# Substitutions in a minibinder against shikimate kinase

The binder covers an exposed strand of shikimate kinase from Planctomycetia, along with a neighbouring strand and the helices and loops on either side. This surface combines backbone available for hydrogen bonding, small nonpolar side chains and a few charges.

Target sequence: MTGGATARPNVIVLVGYRGTGKSTVGRLLAERLGWRFFDTDDHVEAAAGKSIRDIFATDGELAFRERESEALTELCQRGTCVIATGGGAVLREANRELLKSSGFVVWLTATPETVLARLQSDPTTGARRPNLTAVGGEEEVRALIAFRAPLYRATANCAVATDALSPETLTDAILSARAESQSARAS

Starting binder, 65 residues: MKKFRVYIAAKDENGEPVLLMVDYEIDDDKGPRRKSARYRYSDGREEEVDKLSEEDEELLSKIIR

Computed backbone of the complex, before any changes:
Amino acid sequence: MTGGATARPNVIVLVGYRGTGKSTVGRLLAERLGWRFFDTDDHVEAAAGKSIRDIFATDGELAFRERESEALTELCQRGTCVIATGGGAVLREANRELLKSSGFVVWLTATPETVLARLQSDPTTGARRPNLTAVGGEEEVRALIAFRAPLYRATANCAVATDALSPETLTDAILSARAESQSARAS
Amino acid sequence: MKKFRVYIAAKDENGEPVLLMVDYEIDDDKGPRRKSARYRYSDGREEEVDKLSEEDEELLSKIIR
Repeated sequence: MTGGATARPNVIVLVGYRGTGKSTVGRLLAERLGWRFFDTDDHVEAAAGKSIRDIFATDGELAFRERESEALTELCQRGTCVIATGGGAVLREANRELLKSSGFVVWLTATPETVLARLQSDPTTGARRPNLTAVGGEEEVRALIAFRAPLYRATANCAVATDALSPETLTDAILSARAESQSARAS
Repeated sequence: MKKFRVYIAAKDENGEPVLLMVDYEIDDDKGPRRKSARYRYSDGREEEVDKLSEEDEELLSKIIR
């Protein structure tokens, strides 16, 4: 059994900052494959019985990160599925190692300008979480994208820029990337 | 050392939409080194690319570094 060298064919994981389209692309990808789709933030909220905003307010960020890690562990064990992760899922090393060993990891990227435009046009995309820095707003988006980029890169098998691609084209690119990864390992 | 591919939307020299695929090797000490770049057309044809546009280079630099 070949361990650790390539992504597993039965799990696809999407990582990236909020506003990069992980849930939209993830649902299309799961539909195209006939697989189940999971969003880690939805899983955390369902398990906690309250919103992520409320978890932060009552229990704090550390408690949320612990619940996030628990959700990732459970979802990665479910077998054939697509998982859209929260933007901060890569902050913990244990999460990065789990994702790399569990599936084919795709980093969906977008420029800060694209993310900001998407957050403004769909406030529900940005409303789920409180600001994580004292600065907040646009400066927070730019800083977190820059800070997290090396972590996304270290976790992912490839990156797909979303700035000028439709969800359908993104889905096709991801399927192609996964297929190429599987073919390279068949020898 | 880690192999890493980036996919971005691009256009070829005739203005036709393509998917640009750029392969890197990432060394902990030396940083990323580009190994190849290719276009993929809608019909599945692939073509190696020697020179990227300034716009594509700028986008890649934000992703890789």

The binder's first strand pairs with the target's strand at Ala159 and Ala161, while its helix reaches Trp107 and Thr109. Throughout, residues numbered up to 65 belong to the binder and higher numbers to the target. All structures and binding effects come from computation, not measurement. Each step starts from the current lead, the best design so far.

## Step 1: lysine in place of Tyr7, valine in place of Leu19, tyrosine in place of Ile26, alanine in place of Leu59

Tyr7, on the first strand, bonds to the backbone of Ala159 and Ala161 and rests against Cys158, Val160 and Ala177. On the second strand, Leu19 grazes Leu165 and Ala173, and Ile26 has no lasting contact. Leu59, in the helix, brushes Thr111.

Predicted affinity is lower. The binder shifts, putting Lys7 against Glu140 and Tyr26 against Leu91, Arg96 and Phe147. Losing the tyrosine's packing may help unseat it.

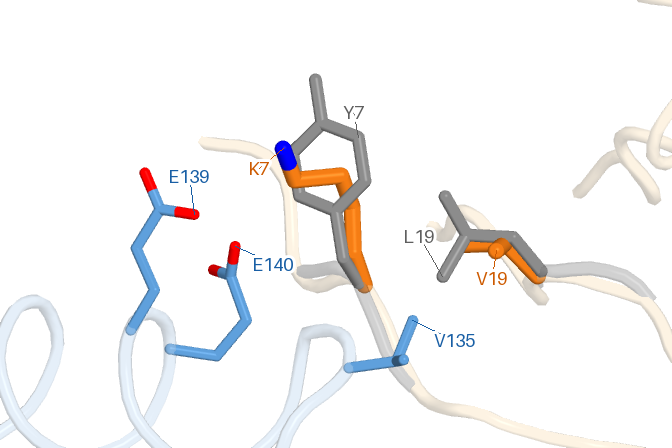
Lysine in place of Tyr7 and valine in place of Leu19 near Val135, Glu139 and Glu140, with old side chains gray, new ones orange and target residues blue. Each close-up shows one of several predicted models, with close polar atoms joined by dashes; the text follows the consensus of the predictions, so the two can differ.

## Step 2: lysine in place of Pro17, glutamate in place of Leu59

Pro17, on the second strand, has no steady partner on the target, and Leu59 only skims Thr111.

Computed binding goes up, and this becomes the current lead. Lys17 gains no contact and Glu59 lies near the like-charged Asp163, so the contacts do not explain the gain.

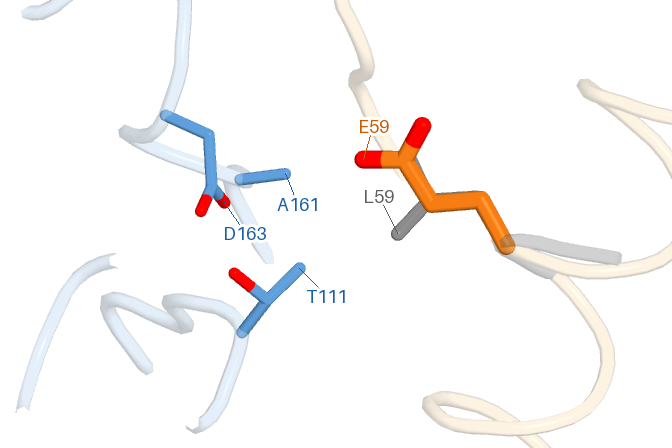
Glutamate in place of Leu59, with Thr111, Ala161 and Asp163.

## Step 3: phenylalanine in place of both Tyr7 and Ile63

Tyr7 now covers Val160, Ala173 and Ala177. Ile63, in the helix, leans on Trp107 and Thr109, and its backbone bonds to Arg153.

The pair is predicted to diminish binding. Phe7 keeps the tyrosine's contacts and Phe63 adds Ala159 and Ala161, but the binder's Arg40 loses its salt bridge to Glu180. The cause is unclear, though broader contact evidently need not mean better fit.

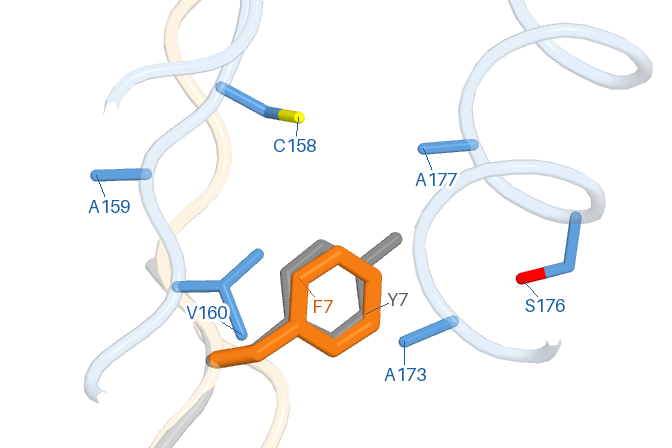
Phenylalanine in place of Tyr7, beside Val160, Ala173 and Ala177.

## Step 4: tryptophan in place of Tyr7, lysine in place of Ile64

Tyr7 lies between the target's strand and helix, whereas Ile64 just reaches Arg153.

By the model, this variant is far less likely to bind, and it cannot be placed reliably. Tryptophan may be too bulky here, although the lysine could contribute.

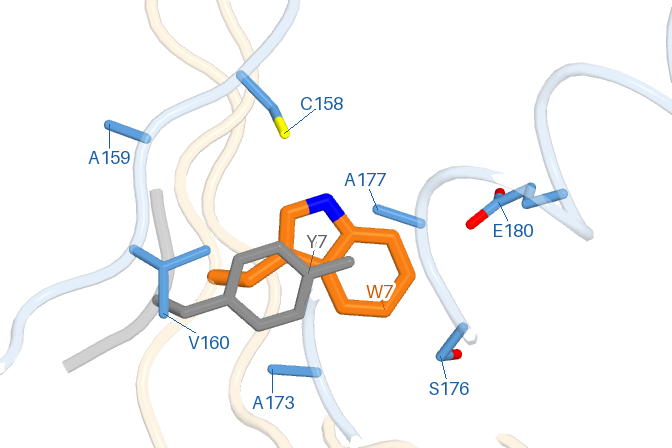
Tryptophan in place of Tyr7, with Val160, Ala173 and Ala177.

## Step 5: threonine in place of Phe4, methionine in place of Leu19

Phe4, on the first strand, lies across Arg153 and the stretch from Ala156 to Ala159. Leu19 rests on Leu165.

Computed binding goes down sharply. Met19 retains its contact, but Thr4 only skims the surface, pointing to the missing aromatic ring as the likelier cause.

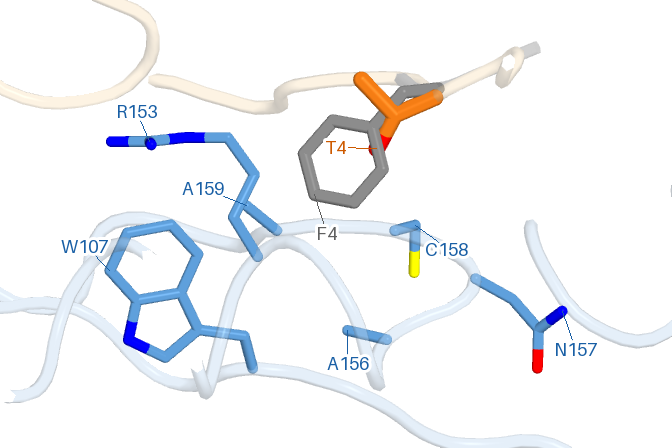
Threonine in place of Phe4, with Trp107, Arg153 and Ala156 through Ala159.

## Step 6: arginine in place of Lys2, lysine in place of Glu59, alanine in place of Ile64, glutamine in place of Arg65

Lys2 hydrogen-bonds to the backbone of Arg153, Ala154 and Ala156. Glu59 sits near Asp163, while Ile64 and the terminal Arg65 graze Arg153.

Predicted affinity is higher, and all four substitutions are carried forward. Arg2 bonds to the backbone of Arg153 and Ala156 and lies against Ala154. The backbone of Ala64 bonds to Arg153, and Phe4 now reaches Trp107. Removing like charges near Asp163 and Arg153 may also help, but no contribution is isolated.

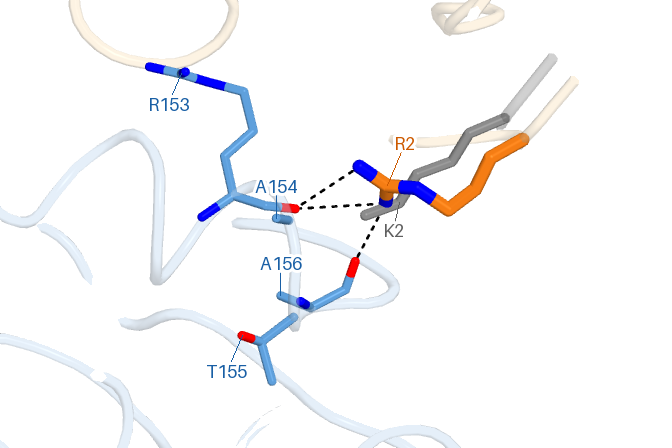
Arginine in place of Lys2, beside Arg153 through Ala156.

## Step 7: phenylalanine in place of Ile8, glutamate in place of Lys62

Ile8, on the first strand, sits against Ala161, and Lys62, in the helix, brushes Arg153.

These substitutions are predicted to diminish binding greatly. Phe8 still meets Ala161, Glu62 grazes Thr111, and Arg2 loses Ala154. Such modest changes do not account for so large a drop.

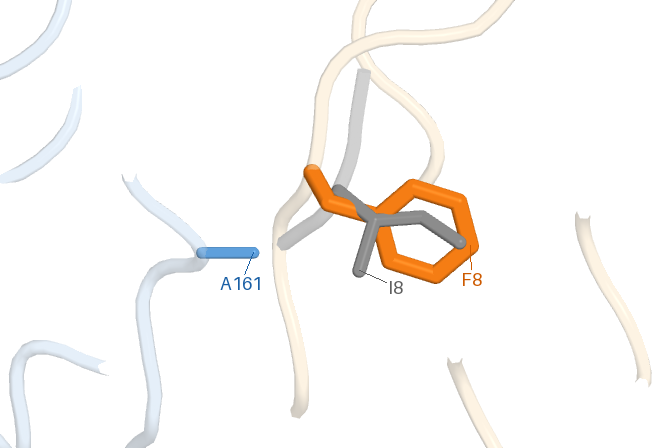
Phenylalanine in place of Ile8, beside Ala161.

## Step 8: alanine in place of Arg5, phenylalanine in place of Leu19, threonine in place of Ile63, glycine in place of Ala64

Arg5, on the first strand, pairs with the backbone of Ala159 and forms a salt bridge with Glu180. Leu19 meets Leu165, Ile63 covers Trp107 and Thr109, and both Ile63 and Ala64 bond to Arg153.

Predicted affinity is much lower. The binder repositions: Ala5 only grazes Val160, Phe19 moves onto Arg153, and Thr63 and Gly64 lose contact. Weakening the strand and helix contacts together probably dislodges it.

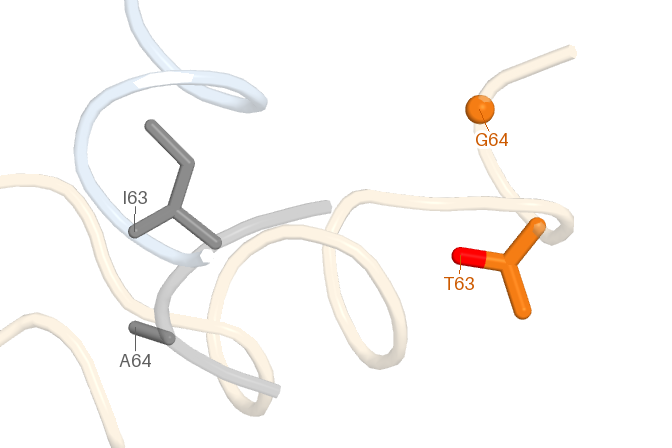
Threonine in place of Ile63 and glycine in place of Ala64.

## Step 9: leucine in place of Phe4, glutamine in place of Leu19, glutamate in place of Arg40, asparagine in place of Ile63

Phe4 and Ile63 share Trp107, and Leu19 touches Leu165. Arg40, on the third strand, engages Ser176 and Glu180.

Computed binding falls steeply, with no dependable placement. Likely reasons are reduced nonpolar packing and a negative charge facing Glu180.

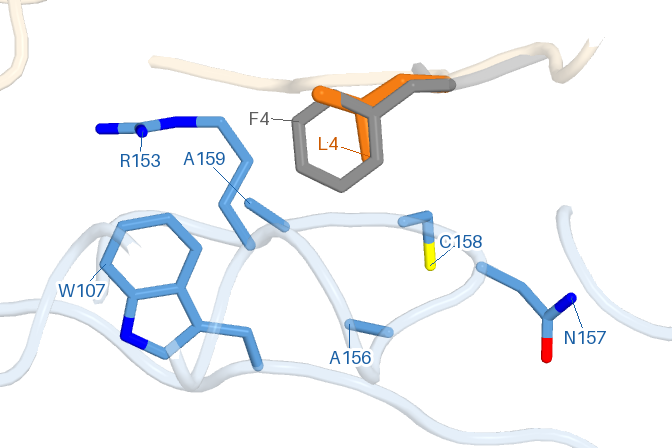
Leucine in place of Phe4, with Trp107, Arg153 and Ala156 through Ala159.

## Step 10: proline in place of Lys3, glutamine in place of Arg5, methionine in place of Ile8

All three lie on the first strand. Lys3 brushes Asn157, Arg5 holds Ala159 and Glu180, and Ile8 rests on Ala161.

The combination is predicted to boost binding and becomes the current lead. Gln5 pairs with the backbones of both Asn157 and Ala159, lies against Ala177 and hydrogen-bonds to Glu180. Pro3 and Met8 touch only lightly. Longer strand pairing may outweigh the loss of both salt bridges to Glu180 and the approach of the binder's Asp23 to that charge.

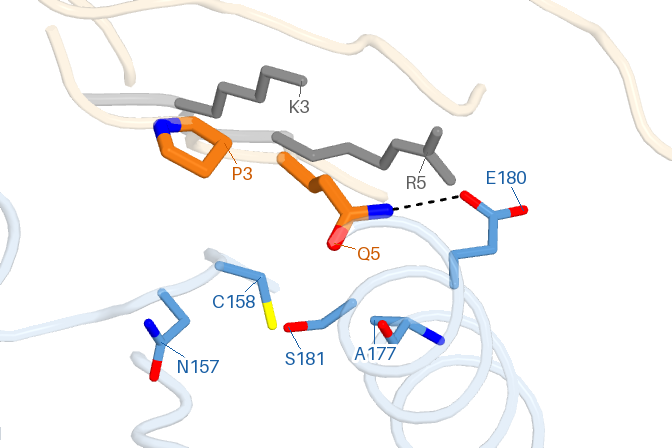
Glutamine in place of Arg5 and proline in place of Lys3, near Asn157, Ala177 and Glu180.

## Step 11: leucine in place of Phe4, serine in place of Gln5, isoleucine in place of Leu19, lysine in place of Arg38

Phe4 spans Trp107, Arg153 and the adjoining strand, and Gln5 reaches Ala177 and Glu180. Leu19 grazes Leu165 and Ala173; Arg38, on the third strand, grazes Glu180.

The model finds binding far less likely. Leu4 keeps only Ala156 and Cys158, and Ser5 only its backbone bonds. Ile19 settles on Leu165, apparently too little to make up for the smaller side chains.

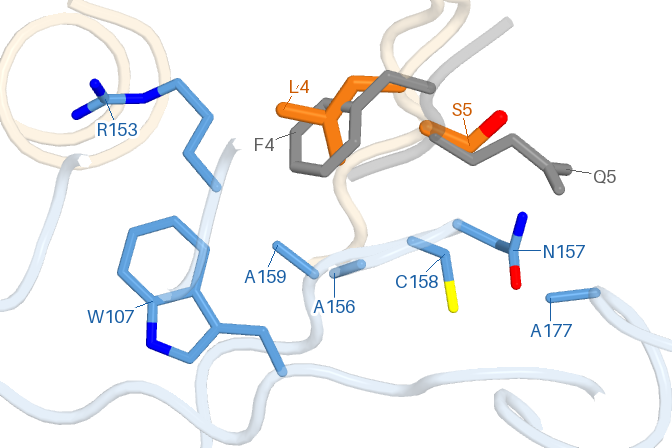
Leucine in place of Phe4 and serine in place of Gln5, with Trp107, Arg153 and Ala177.

## Step 12: asparagine in place of Gln5, arginine in place of Tyr7

Both old residues pair with the target's strand and touch Ala177, and Gln5 also bonds to Glu180.

Predicted affinity is essentially unchanged, so the current lead stays. The backbone bonds survive, but both side chains lose Ala177. Arg7 lies along Val160 and Ala173 and forms a salt bridge with Glu180, perhaps offsetting the hydrogen bond that Asn5 lacks.

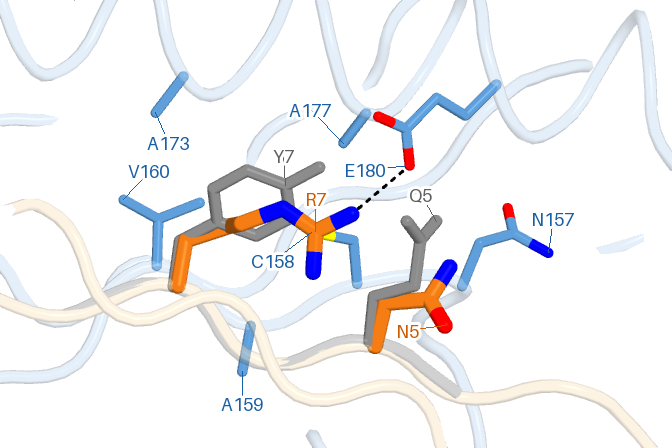
Arginine in place of Tyr7 and asparagine in place of Gln5, near Val160, Ala173 and Glu180.

## Step 13: serine in place of Tyr7, aspartate in place of Met8, tryptophan in place of Leu19

Tyr7 covers Val160, Ala173 and Ala177, while Met8 and Leu19 both brush Leu165.

Computed binding goes far down, and no reliable complex emerges. Serine probably leaves this nonpolar patch uncovered, and the aspartate and bulky tryptophan may add to the cost.

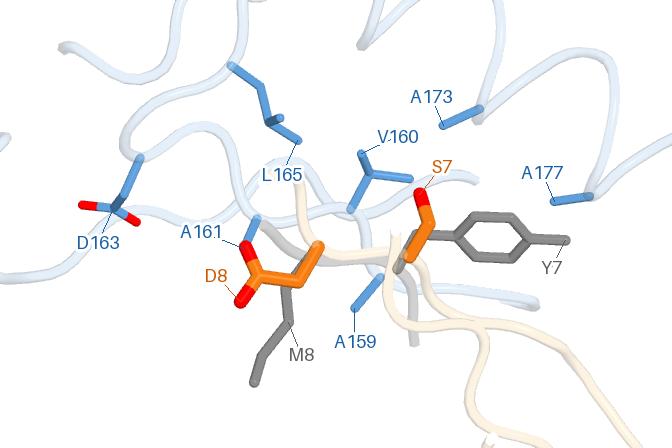
Serine in place of Tyr7 and aspartate in place of Met8, with Val160, Ala161 and Asp163.

## Step 14: histidine in place of Phe4, phenylalanine in place of Tyr7, leucine in place of Ile63

Phe4 and Ile63 meet at Trp107 and Arg153, and Tyr7 lies on Val160 and the target's helix.

Predicted affinity is far lower. Phe7 preserves its contacts and Leu63 trades Trp107 for Thr109, but His4 merely grazes Asn157. Arg2 loses its hydrogen bonds and Gln5 its pairing with Asn157, suggesting that the more polar ring loosens this end of the strand.

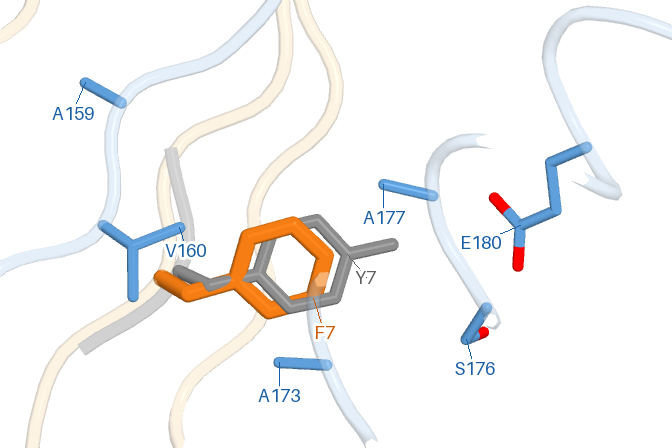
Phenylalanine in place of Tyr7, with Val160, Ala173 and Ala177.

## Step 15: tyrosine in place of Phe4, arginine in place of Lys62, valine in place of Ile63

Phe4's contacts include Trp107 and Ala159. Lys62 skims Arg153, and Ile63 bonds to it while touching Trp107.

Binding becomes less likely, by the model. Tyr4 loses Trp107 and Ala159, and Val63 gains Thr109 but drops the Arg153 bond. The added hydroxyl may prevent the ring from seating fully.

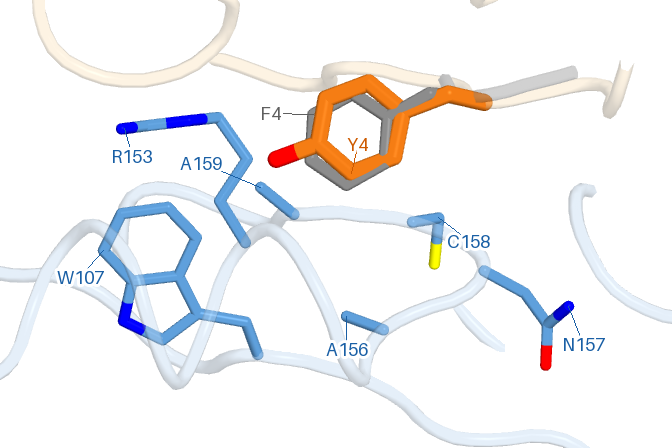
Tyrosine in place of Phe4, with Trp107, Arg153 and Ala159.

## Step 16: histidine in place of Phe4, phenylalanine in place of Tyr7, methionine in place of both Ala9 and Leu19

Phe4 and Tyr7 pack along the paired strands. Farther on, Ala9 rests on Leu165, which Leu19 also brushes.

The set is predicted to diminish binding severely, and the model cannot position the binder with confidence. His4 is again a suspect, and Met9 may crowd Leu165.

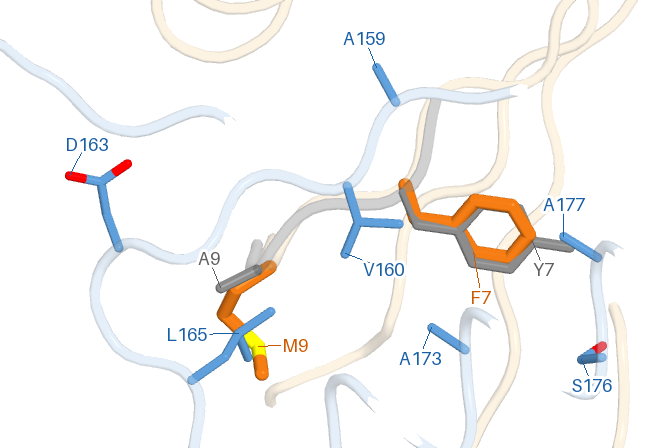
Phenylalanine in place of Tyr7 and methionine in place of Ala9, near Val160, Leu165 and Ala173.

## Step 17: leucine in place of both Phe4 and Ile63

Both old side chains touch Trp107, and Phe4 extends over Arg153 and Ala156 through Ala159.

Computed binding goes down. Leu4 retains only Cys158, while Leu63 adds Thr109 but loses the Arg153 bond. Nonpolar character alone seems unable to replace a broad, flat ring.

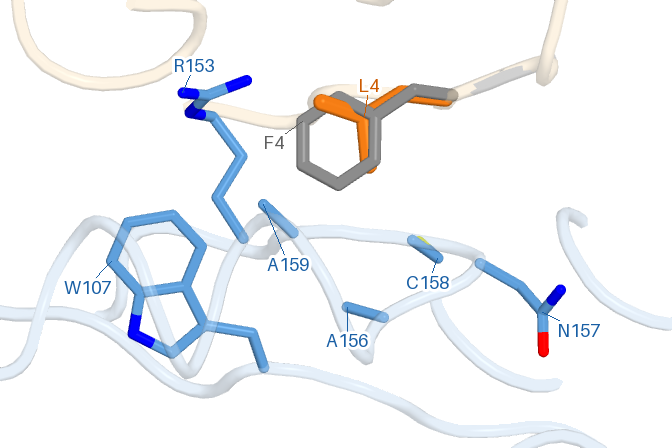
Leucine in place of Phe4, with Trp107, Arg153 and Cys158.

## Step 18: alanine in place of Val6, lysine in place of Arg38, glycine in place of Lys62

Val6, on the first strand, lightly touches Ala159, as Arg38 does Glu180 and Lys62 does Arg153.

Predicted affinity is lower. Ala6 and Gly62 keep their faint contacts and Lys38 has none, but the unchanged Ile63 loses Trp107. Glycine may loosen the helix, or the smaller alanine may support it less well.

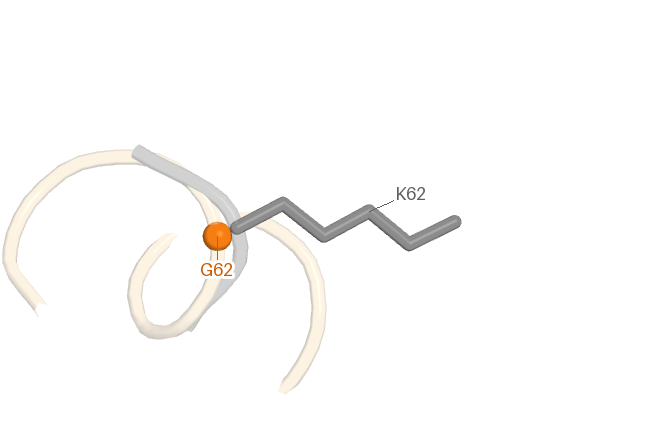
Glycine in place of Lys62.

## The final design

The best design is the one from step 10, which also carries the substitutions of steps 2 and 6, with lysine at position 59. Its predicted affinity is far higher than that of the starting binder, and its interface is modelled with confidence.

Final sequence: MRPFQVYMAAKDENGEKVLLMVDYEIDDDKGPRRKSARYRYSDGREEEVDKLSEEDEEKLSKIAQ

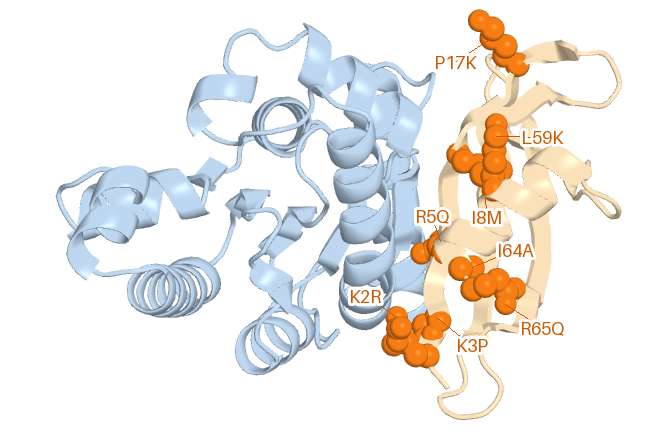
The final complex, with the target pale blue, the binder pale orange and side chains that differ from the start as orange spheres.

## What this target wants

The predictions favor a strand that pairs through positions 5 and 7 with the backbone of Asn157, Ala159 and Ala161. Phenylalanine suits position 4, where it spans Trp107, Arg153 and the strand edge. Position 7 appears to need a long side chain over Val160 and Ala173: tyrosine, or arginine when accompanied by Asn5. Glutamine at position 5 supplies a polar partner for Glu180, which need not be held by a salt bridge.

Around this core, the favored design has Arg2 bonding to the target's backbone, a small Ala9 against Leu165, Arg40 at Ser176 and Ile63 on Trp107.

The predictions argue against smaller or more polar residues at position 4, serine or tryptophan at 7, and replacing Ile63. Because every variant combines substitutions, these preferences remain inferences, and the most consistent is to keep Phe4.